# Tuning a minibinder against a DUF2849 protein

The surface this binder covers has two parts. One is a helix that mixes hydrophobic side chains with positively charged ones, and the other is a neighbouring patch of strands and loops. Both belong to our target, a DUF2849 domain-containing protein from Alphaproteobacteria.

Target sequence: MKVITANRLLDGDVVWLGENDVWVERVTLARTFDGKDDVAEGLSIGAAAEKDQKVVGVYEMDVTIEDGIIVPVRLRERIRAKGPTTHPQFGKQAQAVSA

The binder is a helical minibinder of 94 residues.

Starting sequence: QLSPEARLVIRRFRKKFKLYGIPKYFQRAMIRNFREFMAQGMAPYFLEKLAKLPPAPKTAAERIRAQNFILDIFSDKALAKGQKEAAEFRRAAQ

Folding the sequences together gives this model.
């Protein structure tokens, strides 16, 4: 099971592709992609957003569901999901406290 | 319990986190994980990575690249190599 992630070009914040092609600031709000074709569609949506200069460095990452919550599998991605945001009251700091 | 070598690694990485402007909250997540790996005998691995850290970034693009460099120290491939070397050392010491 995967999600699509990037950095927002405007401020460098870590983002994930959410429902309706909206980039979200919390991995727990990400759209999940299951299977090779579903992931390829997600990467295509990301590539279009990168071409449109909204995001940079688009890639897929592994996740699991733990107690109904999306959790990154790999350590680097768990650390990255707890990183800074330009909106501290809605940011990854609040997410880390609830996790 | 942490060896003097492990304490040195953590102190030097904290200095680099400040230089890179990494927020204290993000630093705490990284430091917690350093301590777990130091207990596995991975201080030499992190000392090597510390020596290769890039200069402090000046632009948003440079900050993203520098953050990814630091995050990649915790990549599965890089960690697996360091963990394998630490385990081989422990076996040889038995």
């Amino acid at each position: 099971m995967k999600v699509i992630t990037a950095n927002r070009l405007l401020d460098g914040d870590v983002v994930w592709l959410g429902e309706n092609d909206v980039w979200v600031e919390r991995v727990t709000l990400a759209r999940t992609f299951d299977g090779k074709d579903d992931v390829a569609e997600g990467l295509s949506i990301g590539a279009a957003a990168e071409k449109d200069q909204k995001v940079v460095g688009v890639y897929e990452m592994d996740v699991t569901i733990e107690d109904g919550i999306i959790v990154p599998v790999r350590l680097r991605e768990r650390i990255r999901a707890k990183g800074p945001t330009t909106h501290p009251q809605f940011g990854k700091q609040a997410q880390a406290v609830s996790a | 319990q942490l060896s003097p070598e492990a304490r040195l690694v953590i102190r030097r990485f904290r200095k680099k986190f400040k230089l890179y402007g990494i927020p204290k909250y993000f630093q705490r997540a990284m430091i917690r994980n350093f301590r777990e790996f130091m207990a596995q005998g991975m201080a030499p691995y992190f000392l090597e990575k510390l020596a290769k850290l890039p200069p402090a970034p000046k632009t948003a693009a440079e900050r993203i690249r520098a953050q990814n460099f630091i995050l990649d120290i915790f990549s599965d491939k890089a960690l697996a190599k360091g963990q394998k070397e630490a385990a081989e050392f422990r076996r040889a010491a038995q």

Every structure and binding outcome here is predicted from a computed model of the interface, and none is measured. Each candidate is made from the best design so far, called the parent, and compared with it. Edits are always in the binder, and the target's residues are marked as such.

1. Problem: Binder Asp72 forms a salt bridge with target Arg76. With glutamate in place of Asp72, is binding predicted to be better or worse? Solution: Worse than the parent. The candidate has no reliable pose. Glutamate keeps the charge but is one carbon longer, so the bridge may depend on reach as well as charge.

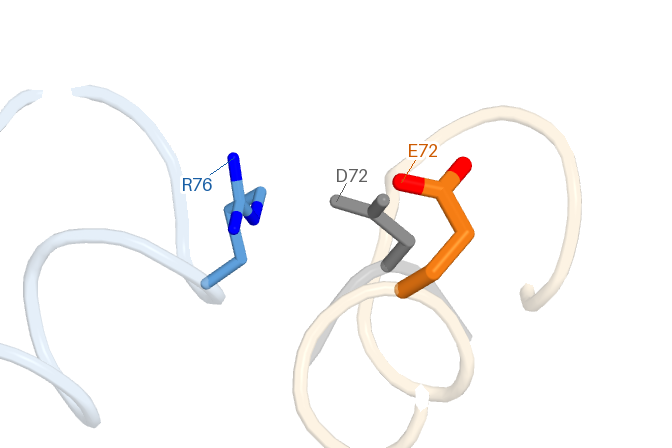
Glutamate in place of Asp72 beside target Arg76, with the old side chain gray, the new one orange and the target's residues blue. Only one of the repeated predictions is pictured each time, with dashes for its possible hydrogen bonds; the text follows the consensus of the predictions, so the two can differ.

2. Problem: Binder Phe74 rests against target Leu75 and Ile79. Is arginine in place of Phe74 a predicted upgrade or downgrade? Solution: A large downgrade. No trustworthy pose emerges, probably because a charged group is costly to bury against two hydrophobic side chains.

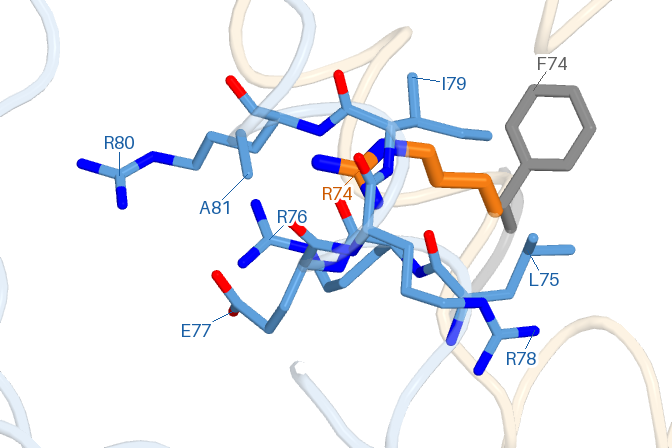
Arginine in place of Phe74, laid onto the parent's pose, near target Leu75 through Ala81.

3. Problem: Binder Phe37 also contacts target Leu75. What does valine in place of Phe37 do to binding strength? Solution: Predicted strength decreases. The binder's placement becomes uncertain, and valine may simply be too short to reach the leucine.

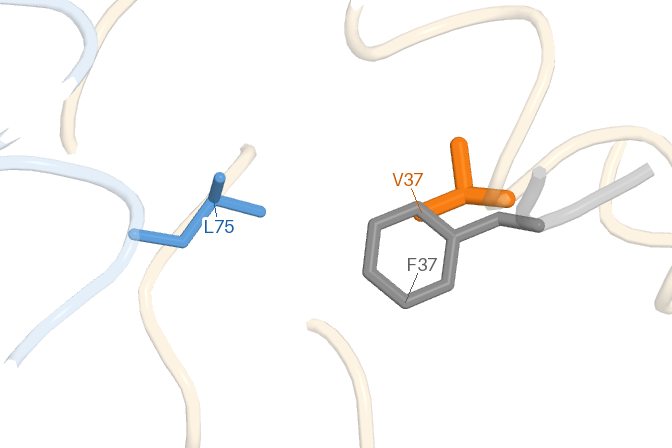
Valine in place of Phe37, with target Leu75.

4. Problem: Binder Ile64 lies against target Asn7 and Gly12, on the strands. What should we expect from phenylalanine in place of Ile64? Solution: Binding is likely impaired relative to the parent. The model finds no dependable pose. Both side chains are hydrophobic, which suggests that the ring's size or shape is the difficulty.

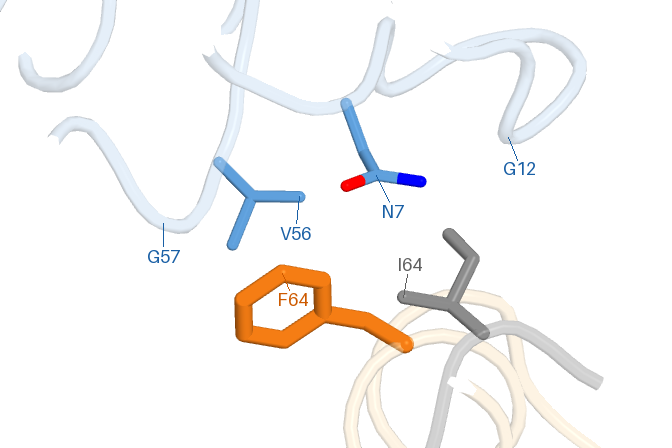
Phenylalanine in place of Ile64, with target Asn7, Gly12, Val56 and Gly57.

5. Problem: Binder Phe26 touches target Ile79, Arg80 and Lys82, while binder Asn68 hydrogen-bonds to target Arg76. Do threonine in place of Phe26 and tyrosine in place of Asn68 make a weaker binder? Solution: Yes, it is predicted to be far weaker. The pose is unresolved. Threonine offers less packing surface and tyrosine may be too long for the hydrogen bond, but their effects cannot be separated.

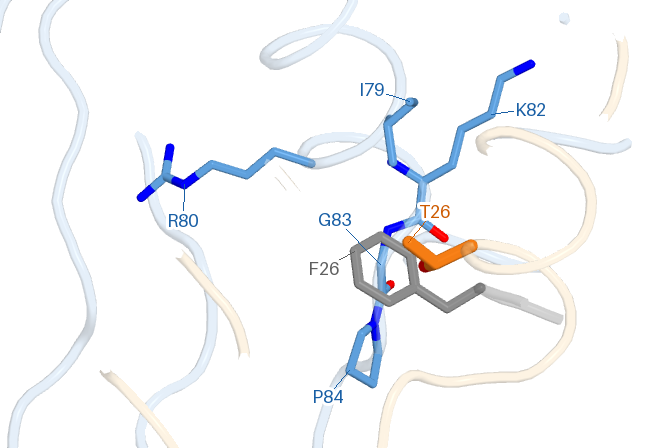
Threonine in place of Phe26, laid onto the parent's pose, near target Ile79, Arg80 and Lys82.

6. Problem: Binder Asp72 pairs with target Arg76. With valine in place of Asp72, should the candidate bind more or less avidly? Solution: Far less avidly, by prediction. No convincing complex appears. Valine cannot form a salt bridge and fares worse than glutamate, so the negative charge itself seems valuable.

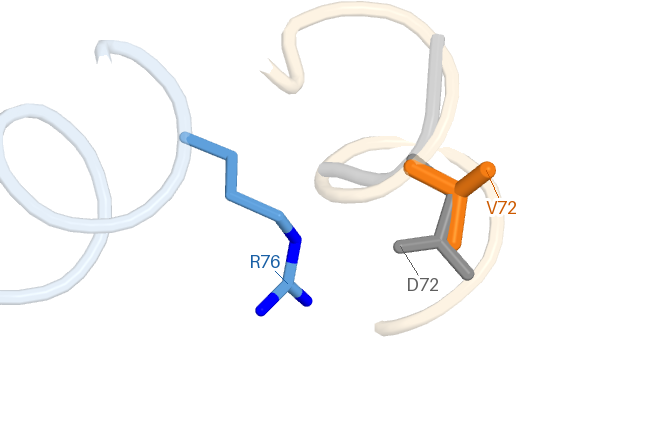
Valine in place of Asp72, laid onto the parent's pose, near target Arg76.

7. Problem: Binder Tyr25 leans on target Lys82, and binder Asp72 bridges to target Arg76. With histidine in place of Tyr25 and glutamate in place of Asp72, is predicted binding better or worse? Solution: Far worse than the parent. Glutamate alone costs less, so histidine appears to add to the loss, though without a reliable pose the reason is unclear.

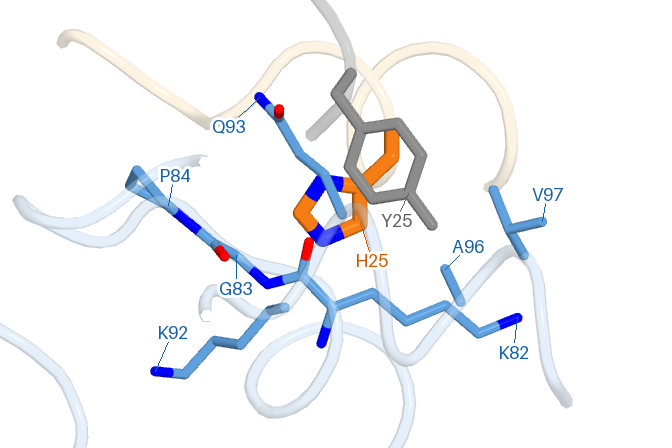
Histidine in place of Tyr25, laid onto the parent's pose, near target residues including Lys82, Gly83 and Pro84.

8. Problem: Binder Leu71 nestles among target Arg76, Ile79 and Arg80. Is valine in place of Leu71 an upgrade or a downgrade? Solution: A large predicted downgrade. The model cannot place the binder with confidence. Arginine's carbon stem offers packing surface, much as isoleucine does, and the shorter valine probably leaves a gap between the three. Valine also suits helices less well.

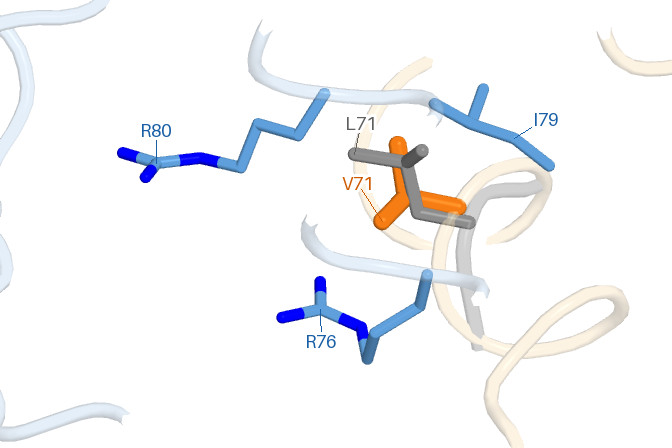
Valine in place of Leu71, laid onto the parent's pose, near target Arg76, Ile79 and Arg80.

9. Problem: Binder Tyr25 contacts target Lys82, while binder Ala61 has no consistent target partner. How do glycine in place of Tyr25 and arginine in place of Ala61 affect binding strength? Solution: Predicted strength increases, and both edits enter the parent. Binder Gly25 only grazes target Lys82, but binder Arg61 now reaches target Leu9. Its long stem may extend the interface, or removing tyrosine may help, and neither edit can take the credit alone.

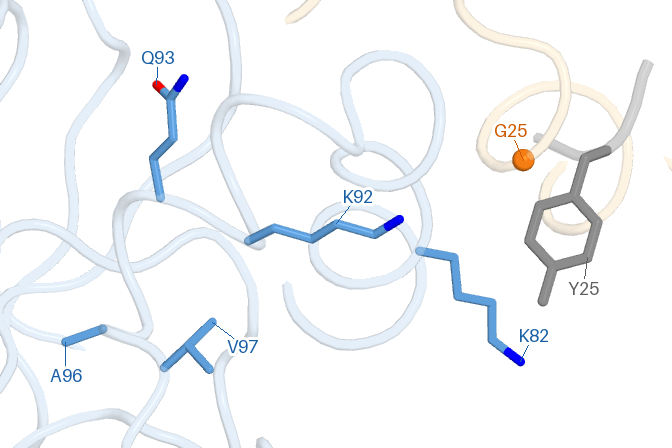
Glycine in place of Tyr25, with target Lys82, Lys92, Gln93, Ala96 and Val97.

10. Problem: Binder Ser75, in a loop, just brushes target Arg76. What is the expected outcome of arginine in place of Ser75? Solution: Binding is likely much impaired. There is no dependable pose. A bulky positive residue may repel the target's arginine or disturb its salt bridge with binder Asp72.

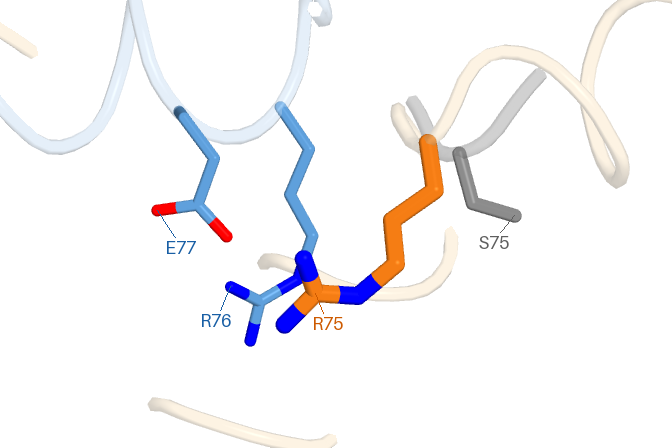
Arginine in place of Ser75, laid onto the parent's pose, near target Arg76 and Glu77.

11. Problem: Binder Arg61 lies against target Leu9. Does tryptophan in place of Arg61 make a weaker binder? Solution: Yes, weaker in the model. The ring touches target Leu9 and Val56, but the pose shifts and binder Asn33 loses contact with target Ile79. The local gain seems to come at the expense of the overall fit.

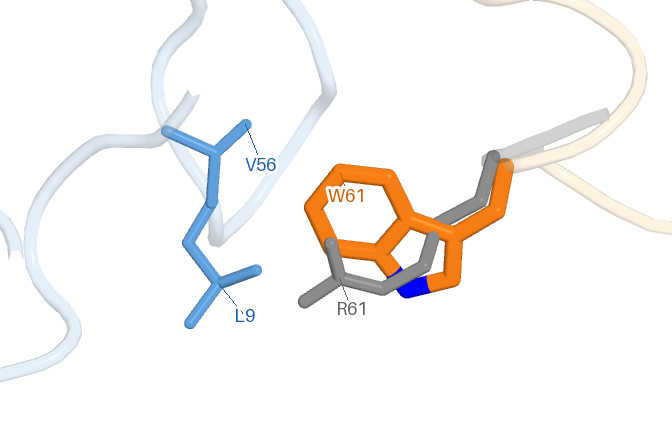
Tryptophan in place of Arg61, with the parent laid onto the new pose, near target Leu9 and Val56.

12. Problem: Binder Asp76 makes a salt bridge with target Arg74. With tryptophan in place of Asp76, is the candidate expected to bind more or less avidly? Solution: Far less avidly. Its position on the target is uncertain, plausibly because a large neutral ring removes the charge pairing and crowds the site.

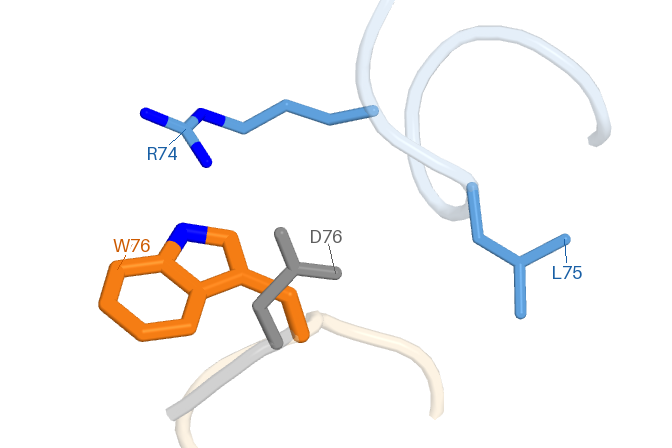
Tryptophan in place of Asp76, laid onto the parent's pose, near target Arg74 and Leu75.

13. Problem: Binder Phe74 covers target Leu75 and Ile79. Would leucine in place of Phe74 give better or worse predicted binding? Solution: Far worse than the parent. No reliable pose results. Hydrophobic character alone seems insufficient here, and the broad ring may be needed to span both target side chains.

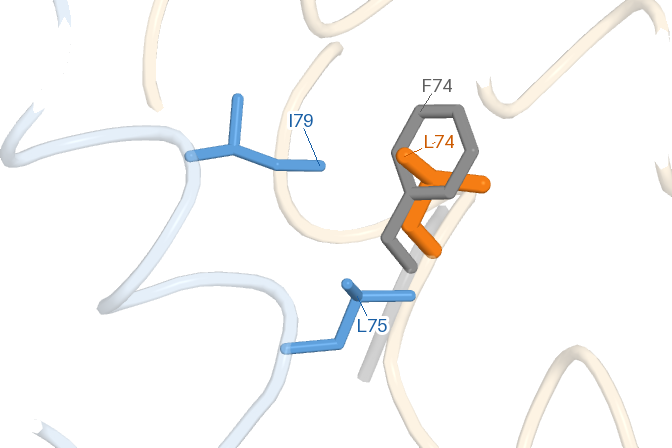
Leucine in place of Phe74, with target Leu75 and Ile79.

14. Problem: Binder Asn33 touches target Ile79, and binder Phe74 touches target Leu75 and Ile79. Is methionine in place of Asn33, together with valine in place of Phe74, an upgrade or a downgrade? Solution: A large predicted downgrade. The complex is poorly defined. Losing the ring could account for this, as with arginine and leucine, while methionine's own effect is unknown.

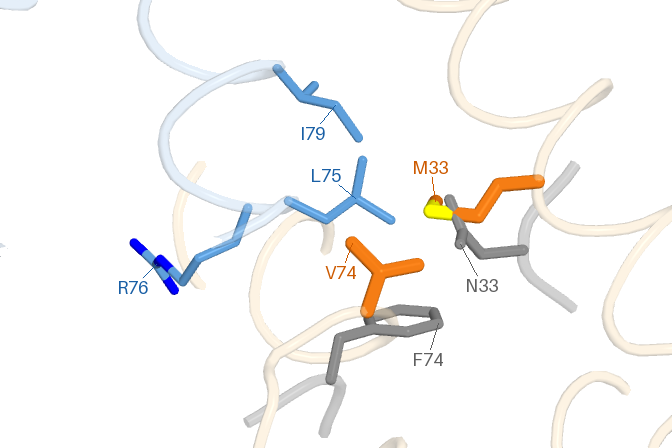
Methionine in place of Asn33 and valine in place of Phe74, with target Leu75, Arg76 and Ile79.

15. Problem: In the current parent, binder Phe26 contacts target Val14, Arg80 and Gly83. What does glutamine in place of Phe26 do to binding strength? Solution: Predicted strength increases greatly, and this candidate becomes the parent. Glutamine fits against target Ile79, Arg80 and Lys82 and hydrogen-bonds to the backbone of that arginine. Binder Ile64 also gains contact with target Val56, while binder Asn33 loses target Ile79. Glutamine probably suits this spot because it is long enough to pack and has a polar tip for the exposed backbone, a combination that phenylalanine and threonine lack.

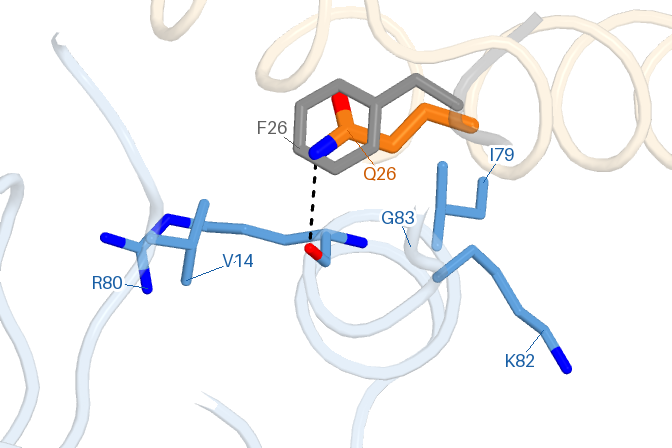
Glutamine in place of Phe26, with target Val14, Ile79, Arg80, Lys82 and Gly83.

16. Problem: Binder Phe69, on the fourth helix, makes no lasting contact with the target. What should we expect from alanine in place of Phe69? Solution: Binding is likely improved, and the edit is carried forward. Alanine has no regular target partner either, but binder Pro23 now meets target Gly83 and Pro84. The effect looks indirect, perhaps through how the binder's helices settle, and the contacts do not reveal the cause.

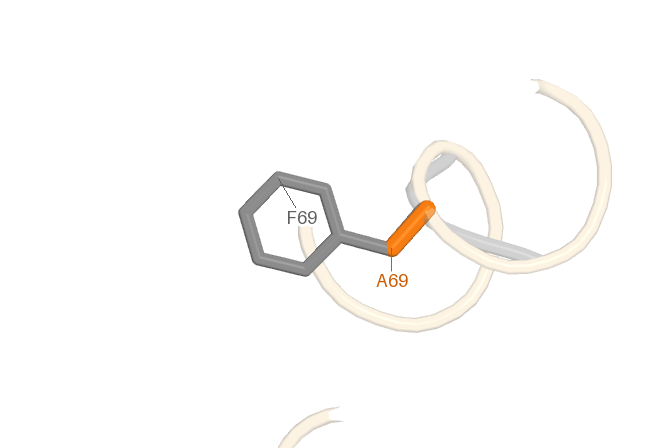
Alanine in place of Phe69, with no target residue close enough to draw.

17. Problem: Binder Ile64 now sits among target Asn7, Leu9, Gly12 and Val56. Does asparagine in place of Ile64 make a weaker binder? Solution: Yes, far weaker by prediction. Asparagine keeps only target Val56, and the pose shifts. Binder Pro23 loses target Pro84, binder Arg61 loses target Leu9, and binder Asn68 loses a hydrogen bond to target Asn7. Taken with the phenylalanine result, this suggests that a medium-sized hydrophobic side chain here steadies the wider interface.

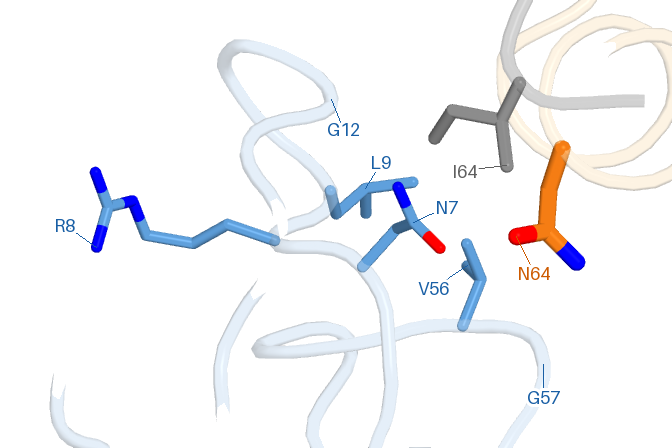
Asparagine in place of Ile64, with target residues including Asn7, Leu9, Gly12 and Val56.

18. Problem: Binder Phe89, on the fifth helix, has no consistent target contact. With arginine in place of Phe89, should the candidate bind more or less avidly? Solution: About equally avidly in the model, so the parent stays. Arginine also remains off the interface, which may explain the tolerance. Binder Pro23 loses target Gly83 at no evident cost.

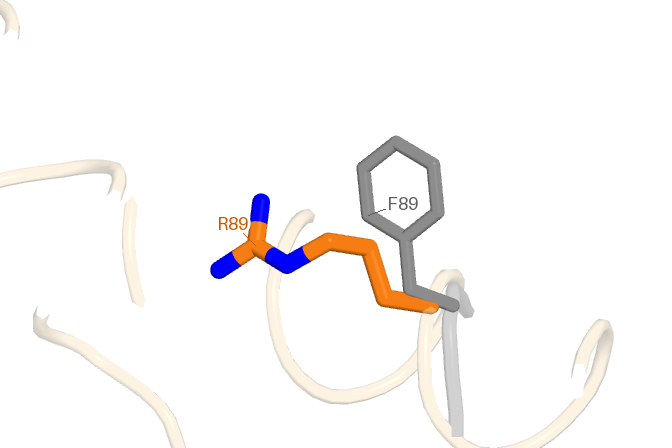
Arginine in place of Phe89, with no target residue near enough to show.

19. Problem: Binder Glu36, on the second helix, has no regular partner on the target. With lysine in place of Glu36, is predicted binding better or worse? Solution: Neither, it is about the same, and the edit is not kept. Lysine finds no lasting partner either, so the target probably feels little of the charge reversal.

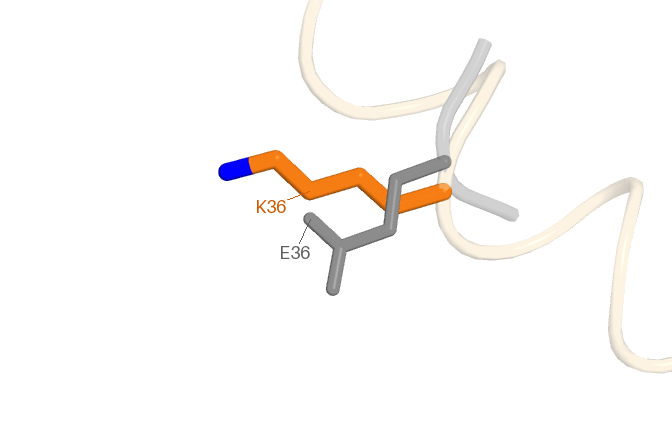
Lysine in place of Glu36, with no target residue close enough to draw.

The best design overall is candidate 16, which has a confidently modelled interface and is predicted to bind far better than the start. It carries glycine in place of Tyr25, glutamine in place of Phe26, arginine in place of Ala61 and alanine in place of Phe69.

Final sequence: QLSPEARLVIRRFRKKFKLYGIPKGQQRAMIRNFREFMAQGMAPYFLEKLAKLPPAPKTARERIRAQNAILDIFSDKALAKGQKEAAEFRRAAQ

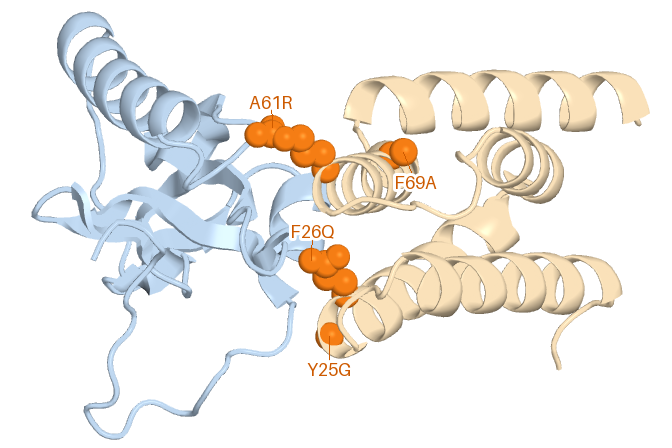
The whole final complex, with the target pale blue, the binder pale orange and the side chains that differ from the start as orange spheres.

So what does this target want from a binder? The predictions favor close hydrophobic packing around target Leu75 and Ile79, supplied by phenylalanines at binder positions 37 and 74 and leucine at 71. Beside that patch, they favor aspartates at binder positions 72 and 76, paired with target Arg76 and Arg74 respectively. At the end of the target's helix, they favor glutamine at binder position 26, where it can hydrogen-bond to the backbone of target Arg80.

On the strands and loops, the favored arrangement has isoleucine at binder position 64, with binder Asn68 hydrogen-bonding to target Asn7 and Arg76. Binder Arg61 lies against target Leu9, though its advantage over alanine is seen only alongside binder Gly25. Away from the interface, alanine is favored over phenylalanine at binder position 69, and positions 36 and 89 tolerate the positive residues tried.

The predictions argue against shrinking or charging the binder's central hydrophobic residues, removing either aspartate's charge, or lengthening Asp72. They also disfavor arginine at binder position 75, tryptophan at 61, and either an aromatic ring or a polar amide at 64. On this surface, even a chemically conservative edit can lower predicted binding if its length or shape does not fit.